# Fitting a minibinder to a transcriptional regulator

A methionine on a helix of our target, a transcriptional regulator, offers a nonpolar foothold, with a proline and a leucine nearby and arginines on either side.

Target sequence: MPEAPPPAPTGDELLKVLSALGNPHRMRIVAALMESRNYVSALARLIGMGRPLLHMHLQRLEAAGLVAGTLEVAEDGKTVKYFDVTPFFYELTPRVVAQAAATITDTTETDRTAGRSAKEEAK

Starting minibinder: QYSIKEAFEYLELLFEYNKEEYYSDETLEFFKKELKKFLEENGINGFKSKEELIDTMIKFMEKMAKKYKELKQ

The two are predicted to dock like this:
Amino acid sequence: MPEAPPPAPTGDELLKVLSALGNPHRMRIVAALMESRNYVSALARLIGMGRPLLHMHLQRLEAAGLVAGTLEVAEDGKTVKYFDVTPFFYELTPRVVAQAAATITDTTETDRTAGRSAKEEAK
Amino acid sequence: QYSIKEAFEYLELLFEYNKEEYYSDETLEFFKKELKKFLEENGINGFKSKEELIDTMIKFMEKMAKKYKELKQ
């Protein structure tokens, strides 16, 4: 049987991915790269964004594993970095989010007061 | 953990990667002064992650992009 379920992301991984995609410019960058892989100057012209700003958005996407750069030698002998989307896949359900949240490390370790939820209704 | 010193280092690196197109030493010093003001106005003393640092710098550079367009005259 079946489908190979995707491995569940850690909370830190999921947070990184969601924060990287939670920006309209970065969503548009991913869409543009889905049409064709591209190098930064051409992508900047296509999107209408300055290169320094595009560079920073690409760093965010690359750090989250959503795009990848590849060095290629152009005809003039200079190296050009092409970006393409990775074959990423993330299933988002309440269960996946809840399981991921339990593994987040950017919160100070605080003991969870597990019995609190039922009592908070009494306010 | 990232300090505000690393935000300035990131700005310097960004200028280095793009210096052939738009930026001079005078422009970098102007951006540093504006970055200091931006961080103070927003109460930013550090960053929890590289991503938070980059996001802060993106917001800053978007603000500066309006000002920088005037240099194309």
């Amino acid at each position: 049987m079946p489908e190979a379920p995707p491995p569940a992301p850690t909370g830190d991984e999921l947070l990184k991915v969601l924060s990287a995609l939670g920006n309209p410019h970065r969503m548009r960058i991913v869409a543009a790269l889905m049409e064709s892989r591209n190098y930064v100057s051409a992508l900047a012209r296509l999107i209408g964004m300055g290169r320094p700003l595009l560079h920073m958005h690409l760093q965010r996407l690359e750090a989250a594993g959503l795009v990848a750069g590849t060095l290629e030698v152009a005809e003039d002998g200079k190296t050009v970095k092409y970006f393409d989307v990775t074959p990423f896949f993330y299933e988002l359900t309440p269960r996946v989010v809840a399981q991921a949240a339990a593994t987040i490390t950017d919160t100070t370790e605080t003991d969870r007061t597990a019995g609190r939820s039922a009592k908070e209704e009494a306010k | 953990q990232y300090s505000i010193k690393e935000a300035f280092e990131y700005l310097e690196l960004l200028f280095e990667y793009n210096k052939e197109e738009y930026y001079s030493d005078e422009t970098l010093e102007f951006f540093k002064k504006e970055l200091k003001k931006f961080l103070e106005e927003n109460g930013i003393n550090g960053f929890k992650s590289k991503e938070e640092l980059i996001d802060t710098m993106i917001k800053f550079m978007e603000k500066m992009a309006k000002k920088y367009k005037e240099l194309k005259q």

That methionine, target Met56, meets the binder's first and third helices. Below, target residues are always called such; all others are the binder's. All structures and binding effects are computed, not measured.

## 1. Asn18Asp + Glu21Asp

Problem: In a binder loop, Asn18 touches target Pro52 and Glu21 forms a salt bridge with target Arg51. Is Asn18Asp + Glu21Asp enhancing, neutral or detrimental?

Solution: Detrimental, by prediction. Asp18 takes over the salt bridge, while Asp21 only grazes the arginine, perhaps because aspartate is one carbon shorter than glutamate.

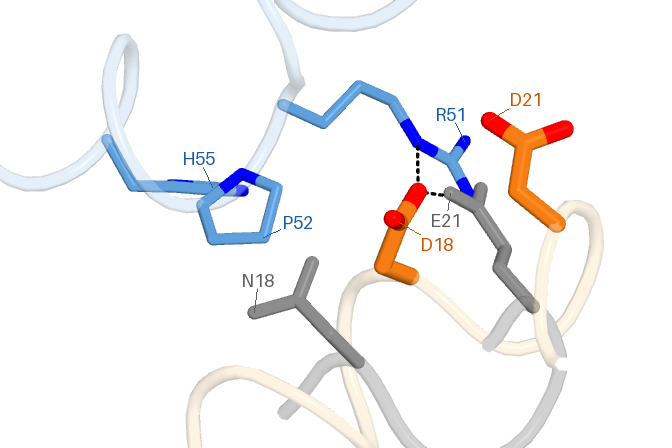
Asn18Asp + Glu21Asp, old side chains gray and new orange, with target Arg51, Pro52 and His55 in blue. Here and below, any dashes link polar atoms that lie close in one sampled model; a bond that most other predictions lack is treated as absent in the text.

## 2. Glu51Tyr

Problem: Glu51, in helix 3, pairs with target Lys16 and touches target Arg60. Is binding weaker or stronger with Glu51Tyr?

Solution: Much weaker, as modelled, and no reliable pose emerges. A bulky, neutral ring probably suits these positive neighbors poorly.

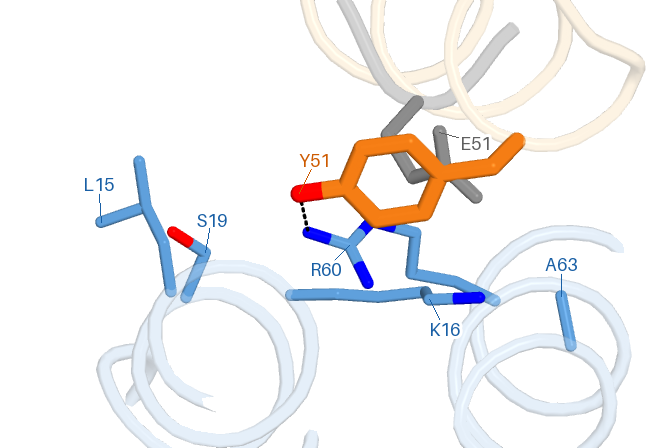
Glu51Tyr with target Leu15, Lys16, Ser19, Arg60 and Ala63.

## 3. Tyr23Glu

Problem: Loop residue Tyr23 rests on target Pro52. How does binding shift, if at all, with Tyr23Glu?

Solution: Predicted binding hardly shifts, and the parent sequence stays. Glu23 makes no lasting contact, suggesting that the ring contributes little.

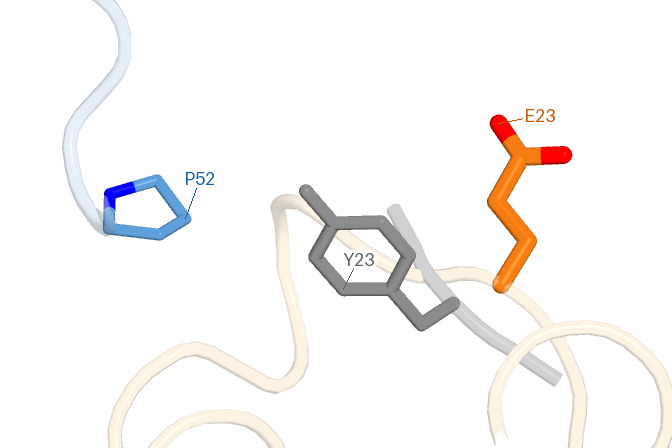
Tyr23Glu with target Pro52.

## 4. Asn18Asp + Lys33Ser

Problem: Asn18 touches target Pro52, while Lys33, in helix 2, has no regular target partner. What should we expect from Asn18Asp + Lys33Ser?

Solution: Expect binding to be greatly impaired. Asp18 keeps the proline contact and Ser33 makes none, but Tyr10 stops packing against target Gln59. These small changes hardly explain so large a loss.

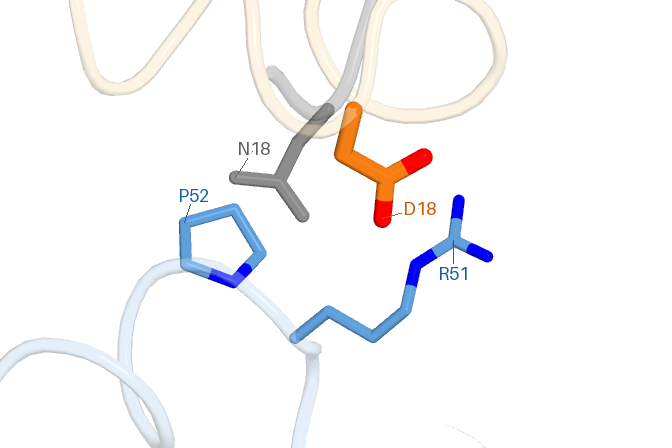
Asn18Asp with target Arg51 and Pro52, the old binder overlaid on the new pose.

## 5. Lys69Pro

Problem: Lys69 lies in the loop after helix 3, without lasting target contact. Is Lys69Pro likely to hurt the interaction?

Solution: No, it is predicted to help, and this variant becomes the parent sequence. Pro69 also lacks a partner, so contacts offer no explanation; proline may stiffen the tail.

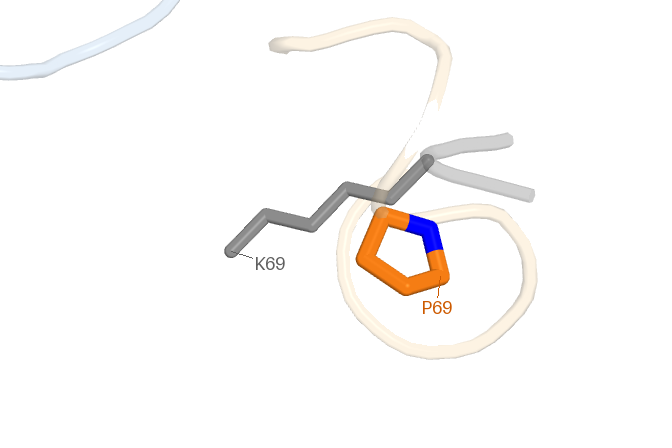
Lys69Pro, with no target residue near enough to draw.

## 6. Asn18Asp

Problem: In the new parent sequence, Asn18 hydrogen-bonds to target Arg51. Is Asn18Asp alone a gain or a loss?

Solution: A predicted loss, although Asp18 forms a salt bridge with that arginine. Possibly the pairing cannot repay the cost of stripping water from a charge and placing it near Glu21.

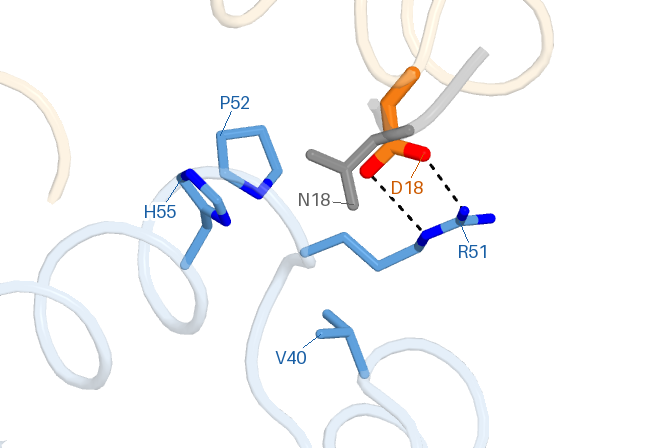
Asn18Asp with target Val40, Arg51, Pro52 and His55.

## 7. Lys72Leu

Problem: Lys72, in the tail, brushes target Gly50. How would you classify Lys72Leu: enhancing, neutral or detrimental?

Solution: Detrimental to computed affinity. Leu72 loses even that light touch; this position may prefer a long, positive side chain.

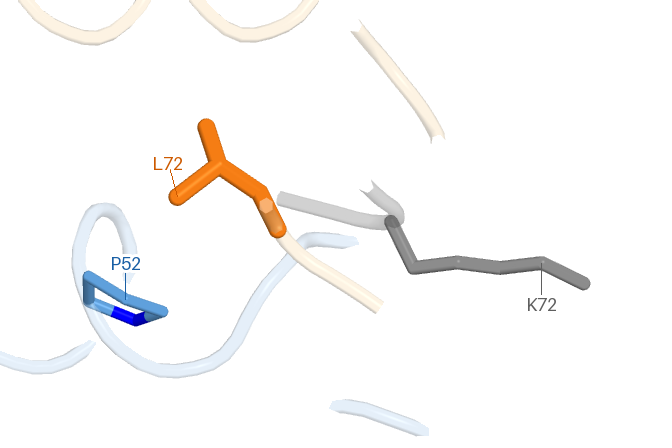
Lys72Leu with target Pro52, the old binder overlaid on the new pose.

## 8. Met57Tyr + Lys72Leu

Problem: Met57, in helix 3, grazes target Met56, as Lys72 does target Gly50. Weaker or stronger with Met57Tyr + Lys72Leu?

Solution: Far weaker in the prediction, with no dependable placement of the binder. Lys72Leu alone costs less, so tyrosine probably adds harm, perhaps through crowding.

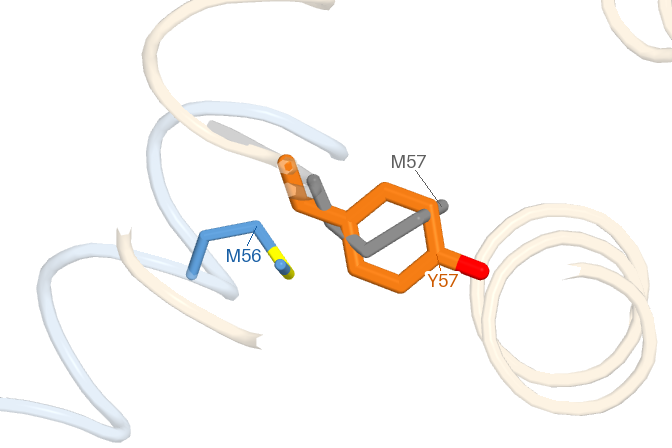
Met57Tyr with target Met56.

## 9. Met61Tyr + Glu62Leu

Problem: On helix 3, Met61 lies against target Pro52 and Met56, and Glu62 against target Leu53. Does Met61Tyr + Glu62Leu shift binding?

Solution: Not appreciably, as modelled, so the parent sequence stands. Both new residues keep those contacts, and Tyr61 adds target Leu53. One adequate packing arrangement seemingly replaces another.

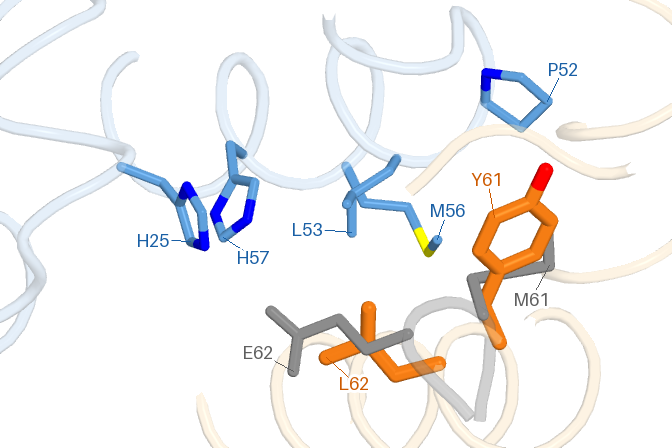
Met61Tyr + Glu62Leu with target His25, Pro52, Leu53, Met56 and His57.

## 10. Leu13Phe + Asn18Asp

Problem: Leu13, in helix 1, has no stable target contact, and Asn18 hydrogen-bonds to target Arg51. How should Leu13Phe + Asn18Asp compare with the parent sequence?

Solution: Expected binding is severely impaired. Phe13 reaches target His55, while Asp18 touches the arginine without the hydrogen bond. Aspartate probably explains part of the loss, as it is unfavorable alone.

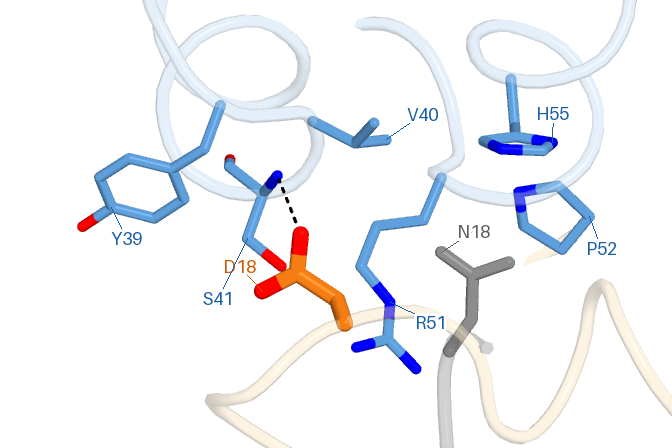
Asn18Asp with target Tyr39, Val40, Ser41, Arg51, Pro52 and His55.

## 11. Leu14Ala + Ala65Glu

Problem: Leu14, in helix 1, presses against target Pro52, His55 and Met56; Ala65, in helix 3, has no target partner. Will Leu14Ala + Ala65Glu hurt?

Solution: No, modelled binding improves, and both mutations are kept. Ala14 only skims target Pro52 and Met56, while Glu65 hydrogen-bonds to the backbone of target Gly50 and touches target Leu53. The binder shifts, settling Met57 on target Met56 and Met61 on target Leu53. Alanine may make room while glutamate anchors the new pose, but neither is tested alone.

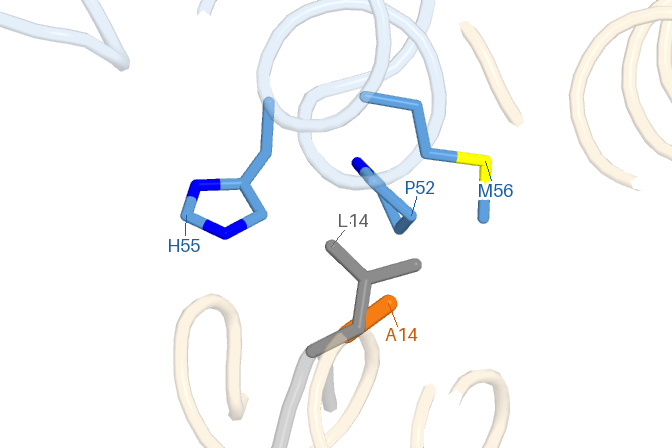
Leu14Ala with target Pro52, His55 and Met56.

## 12. Lys59Glu + Glu65Ala

Problem: Lys59, in helix 3, lacks a target partner, whereas Glu65 engages target Gly50 and Leu53. Is Lys59Glu + Glu65Ala a gain or a loss?

Solution: A computed loss. The pose moves, Ala65 loses both contacts, and Glu59 merely brushes target Arg116. This supports a role for Glu65 without isolating it.

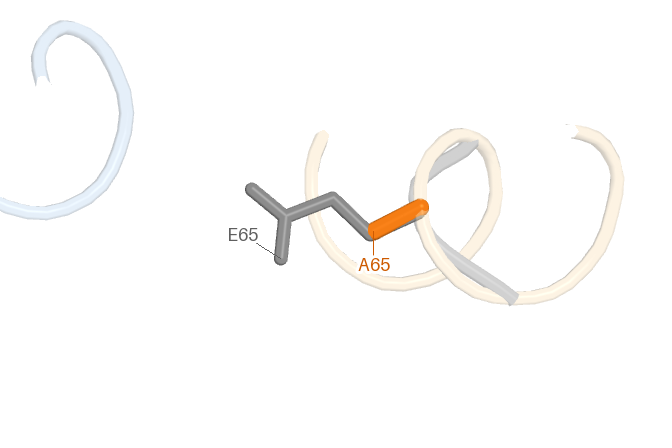
Glu65Ala, the old binder overlaid on the new pose, with no target residue near enough to draw.

## 13. Lys37Glu

Problem: Lys37, in helix 2, makes no persistent target contact. Is Lys37Glu enhancing, neutral or detrimental?

Solution: Neutral, by prediction, and it is not kept. Tyr22 picks up target Arg51, but Glu37 stays off the interface, where charge presumably matters less.

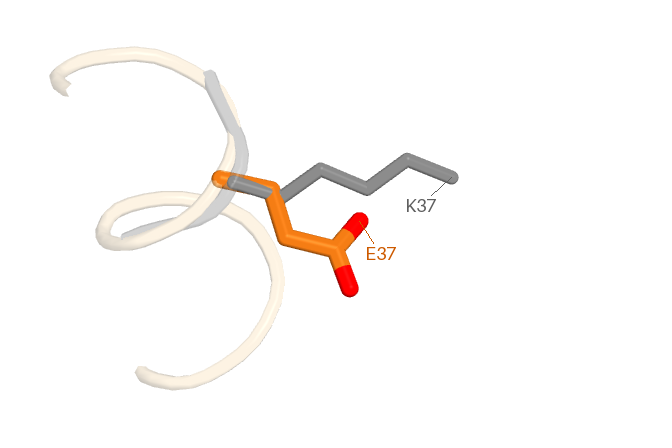
Lys37Glu, with no target residue within drawing range.

## 14. Phe15Met + Tyr22Ala

Problem: Neither Phe15, in helix 1, nor loop residue Tyr22 consistently touches the target. Weaker or stronger with Phe15Met + Tyr22Ala?

Solution: Stronger, as computed, giving a new parent sequence. Met15 and Ala14 settle against target Pro52, and Tyr17 gains target Val40 and Lys81. Ala22 has no partner, and Asn18 stops packing against target Arg51. Flexible methionine may fit the proline better, though removing the tyrosine could also matter.

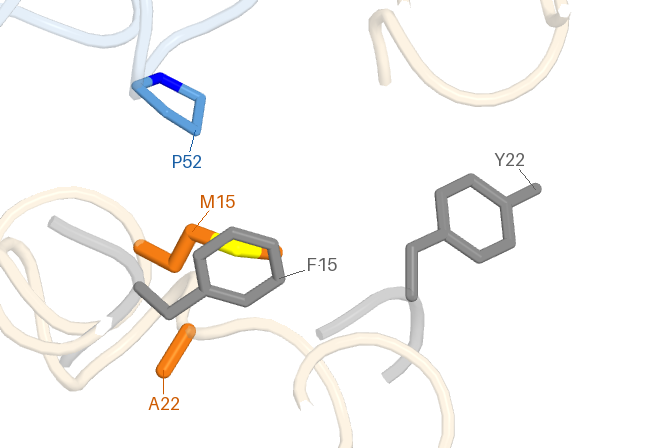
Phe15Met + Tyr22Ala with target Pro52.

## 15. Glu21His + Met57Val

Problem: Glu21 hydrogen-bonds to target Ser41 and holds target Arg51 by a salt bridge and a backbone hydrogen bond. Met57 rests on target Met56. How does binding shift, if at all, with Glu21His + Met57Val?

Solution: Predicted binding shifts downward. His21 keeps the backbone bond but loses the other two links. Val57 still touches target Met56, but Met61 no longer does, and Tyr10 loses its hydrogen bond to target Gln59. Lost charge and looser packing may both contribute.

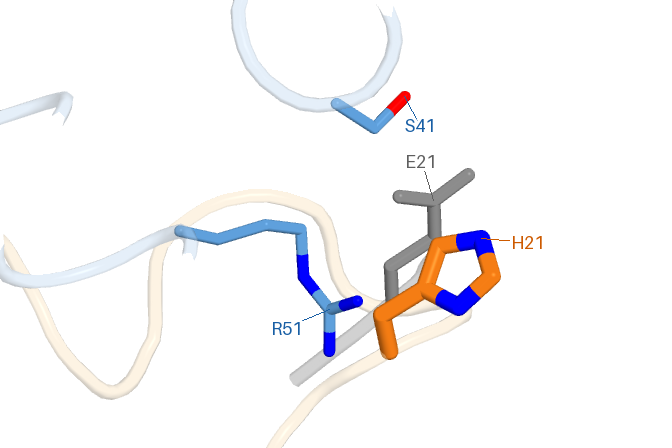
Glu21His with target Ser41 and Arg51.

## 16. Glu20Lys + Lys72Arg

Problem: Loop residue Glu20 touches target Lys78, and Lys72 now hydrogen-bonds to the backbone of target Gly48. What should we expect from Glu20Lys + Lys72Arg?

Solution: Expected binding is comparable, so the parent sequence remains. Lys20 loses its contact, Arg72 leans on target Met49, and Glu21 loses its bond to target Ser41. These peripheral contacts appear exchangeable.

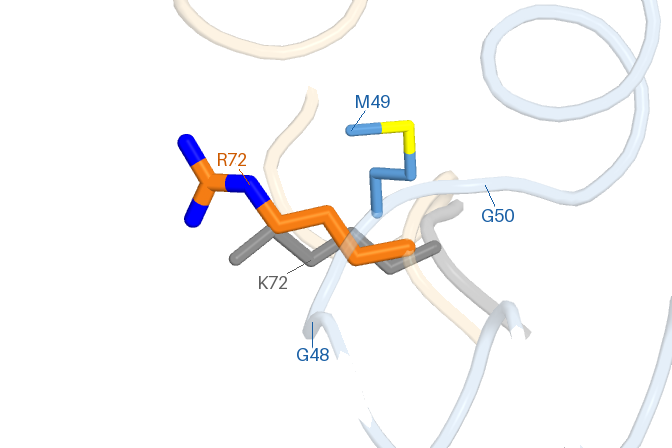
Lys72Arg with target Gly48, Met49 and Gly50.

## What this target wants

The best design is variant 14, carrying Leu14Ala + Phe15Met + Tyr22Ala + Ala65Glu + Lys69Pro. Its predicted binding is far better than the start's, and its interface is confidently modelled.

Final sequence: QYSIKEAFEYLELAMEYNKEEAYSDETLEFFKKELKKFLEENGINGFKSKEELIDTMIKFMEKMEKKYPELKQ

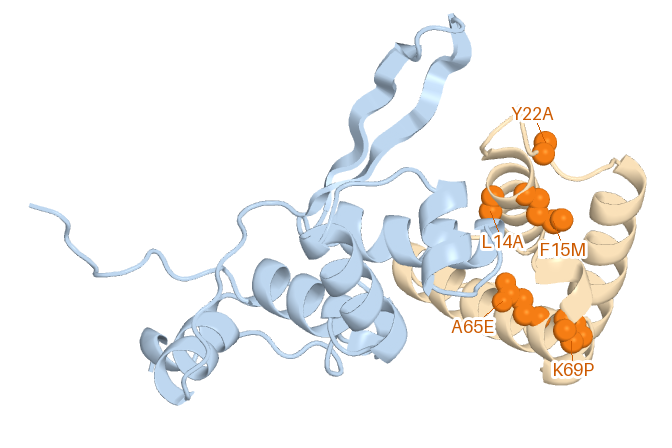
The final complex, target pale blue and binder pale orange, with side chains that differ from the start as orange spheres.

The predictions favor a nonpolar center over target Pro52, Leu53 and Met56, built from Ile54, Met57, Ile58 and Met61, with small Ala14 and flexible Met15 alongside. Aromatic Tyr10 and Tyr17 extend it toward target Gln59 and His55.

Around that center they favor acids in particular places: Glu21 at target Arg51, Glu51 and Asp55 at target Arg60, and Glu65 at the backbone of target Gly50. In the tail, they prefer proline at 69 and lysine, or perhaps arginine, at 72.

They disfavor tyrosine at 51 and probably 57, leucine at 72, and the variants that replace Glu21. Every variant with aspartate at 18 is also predicted to bind worse, even when it forms a salt bridge.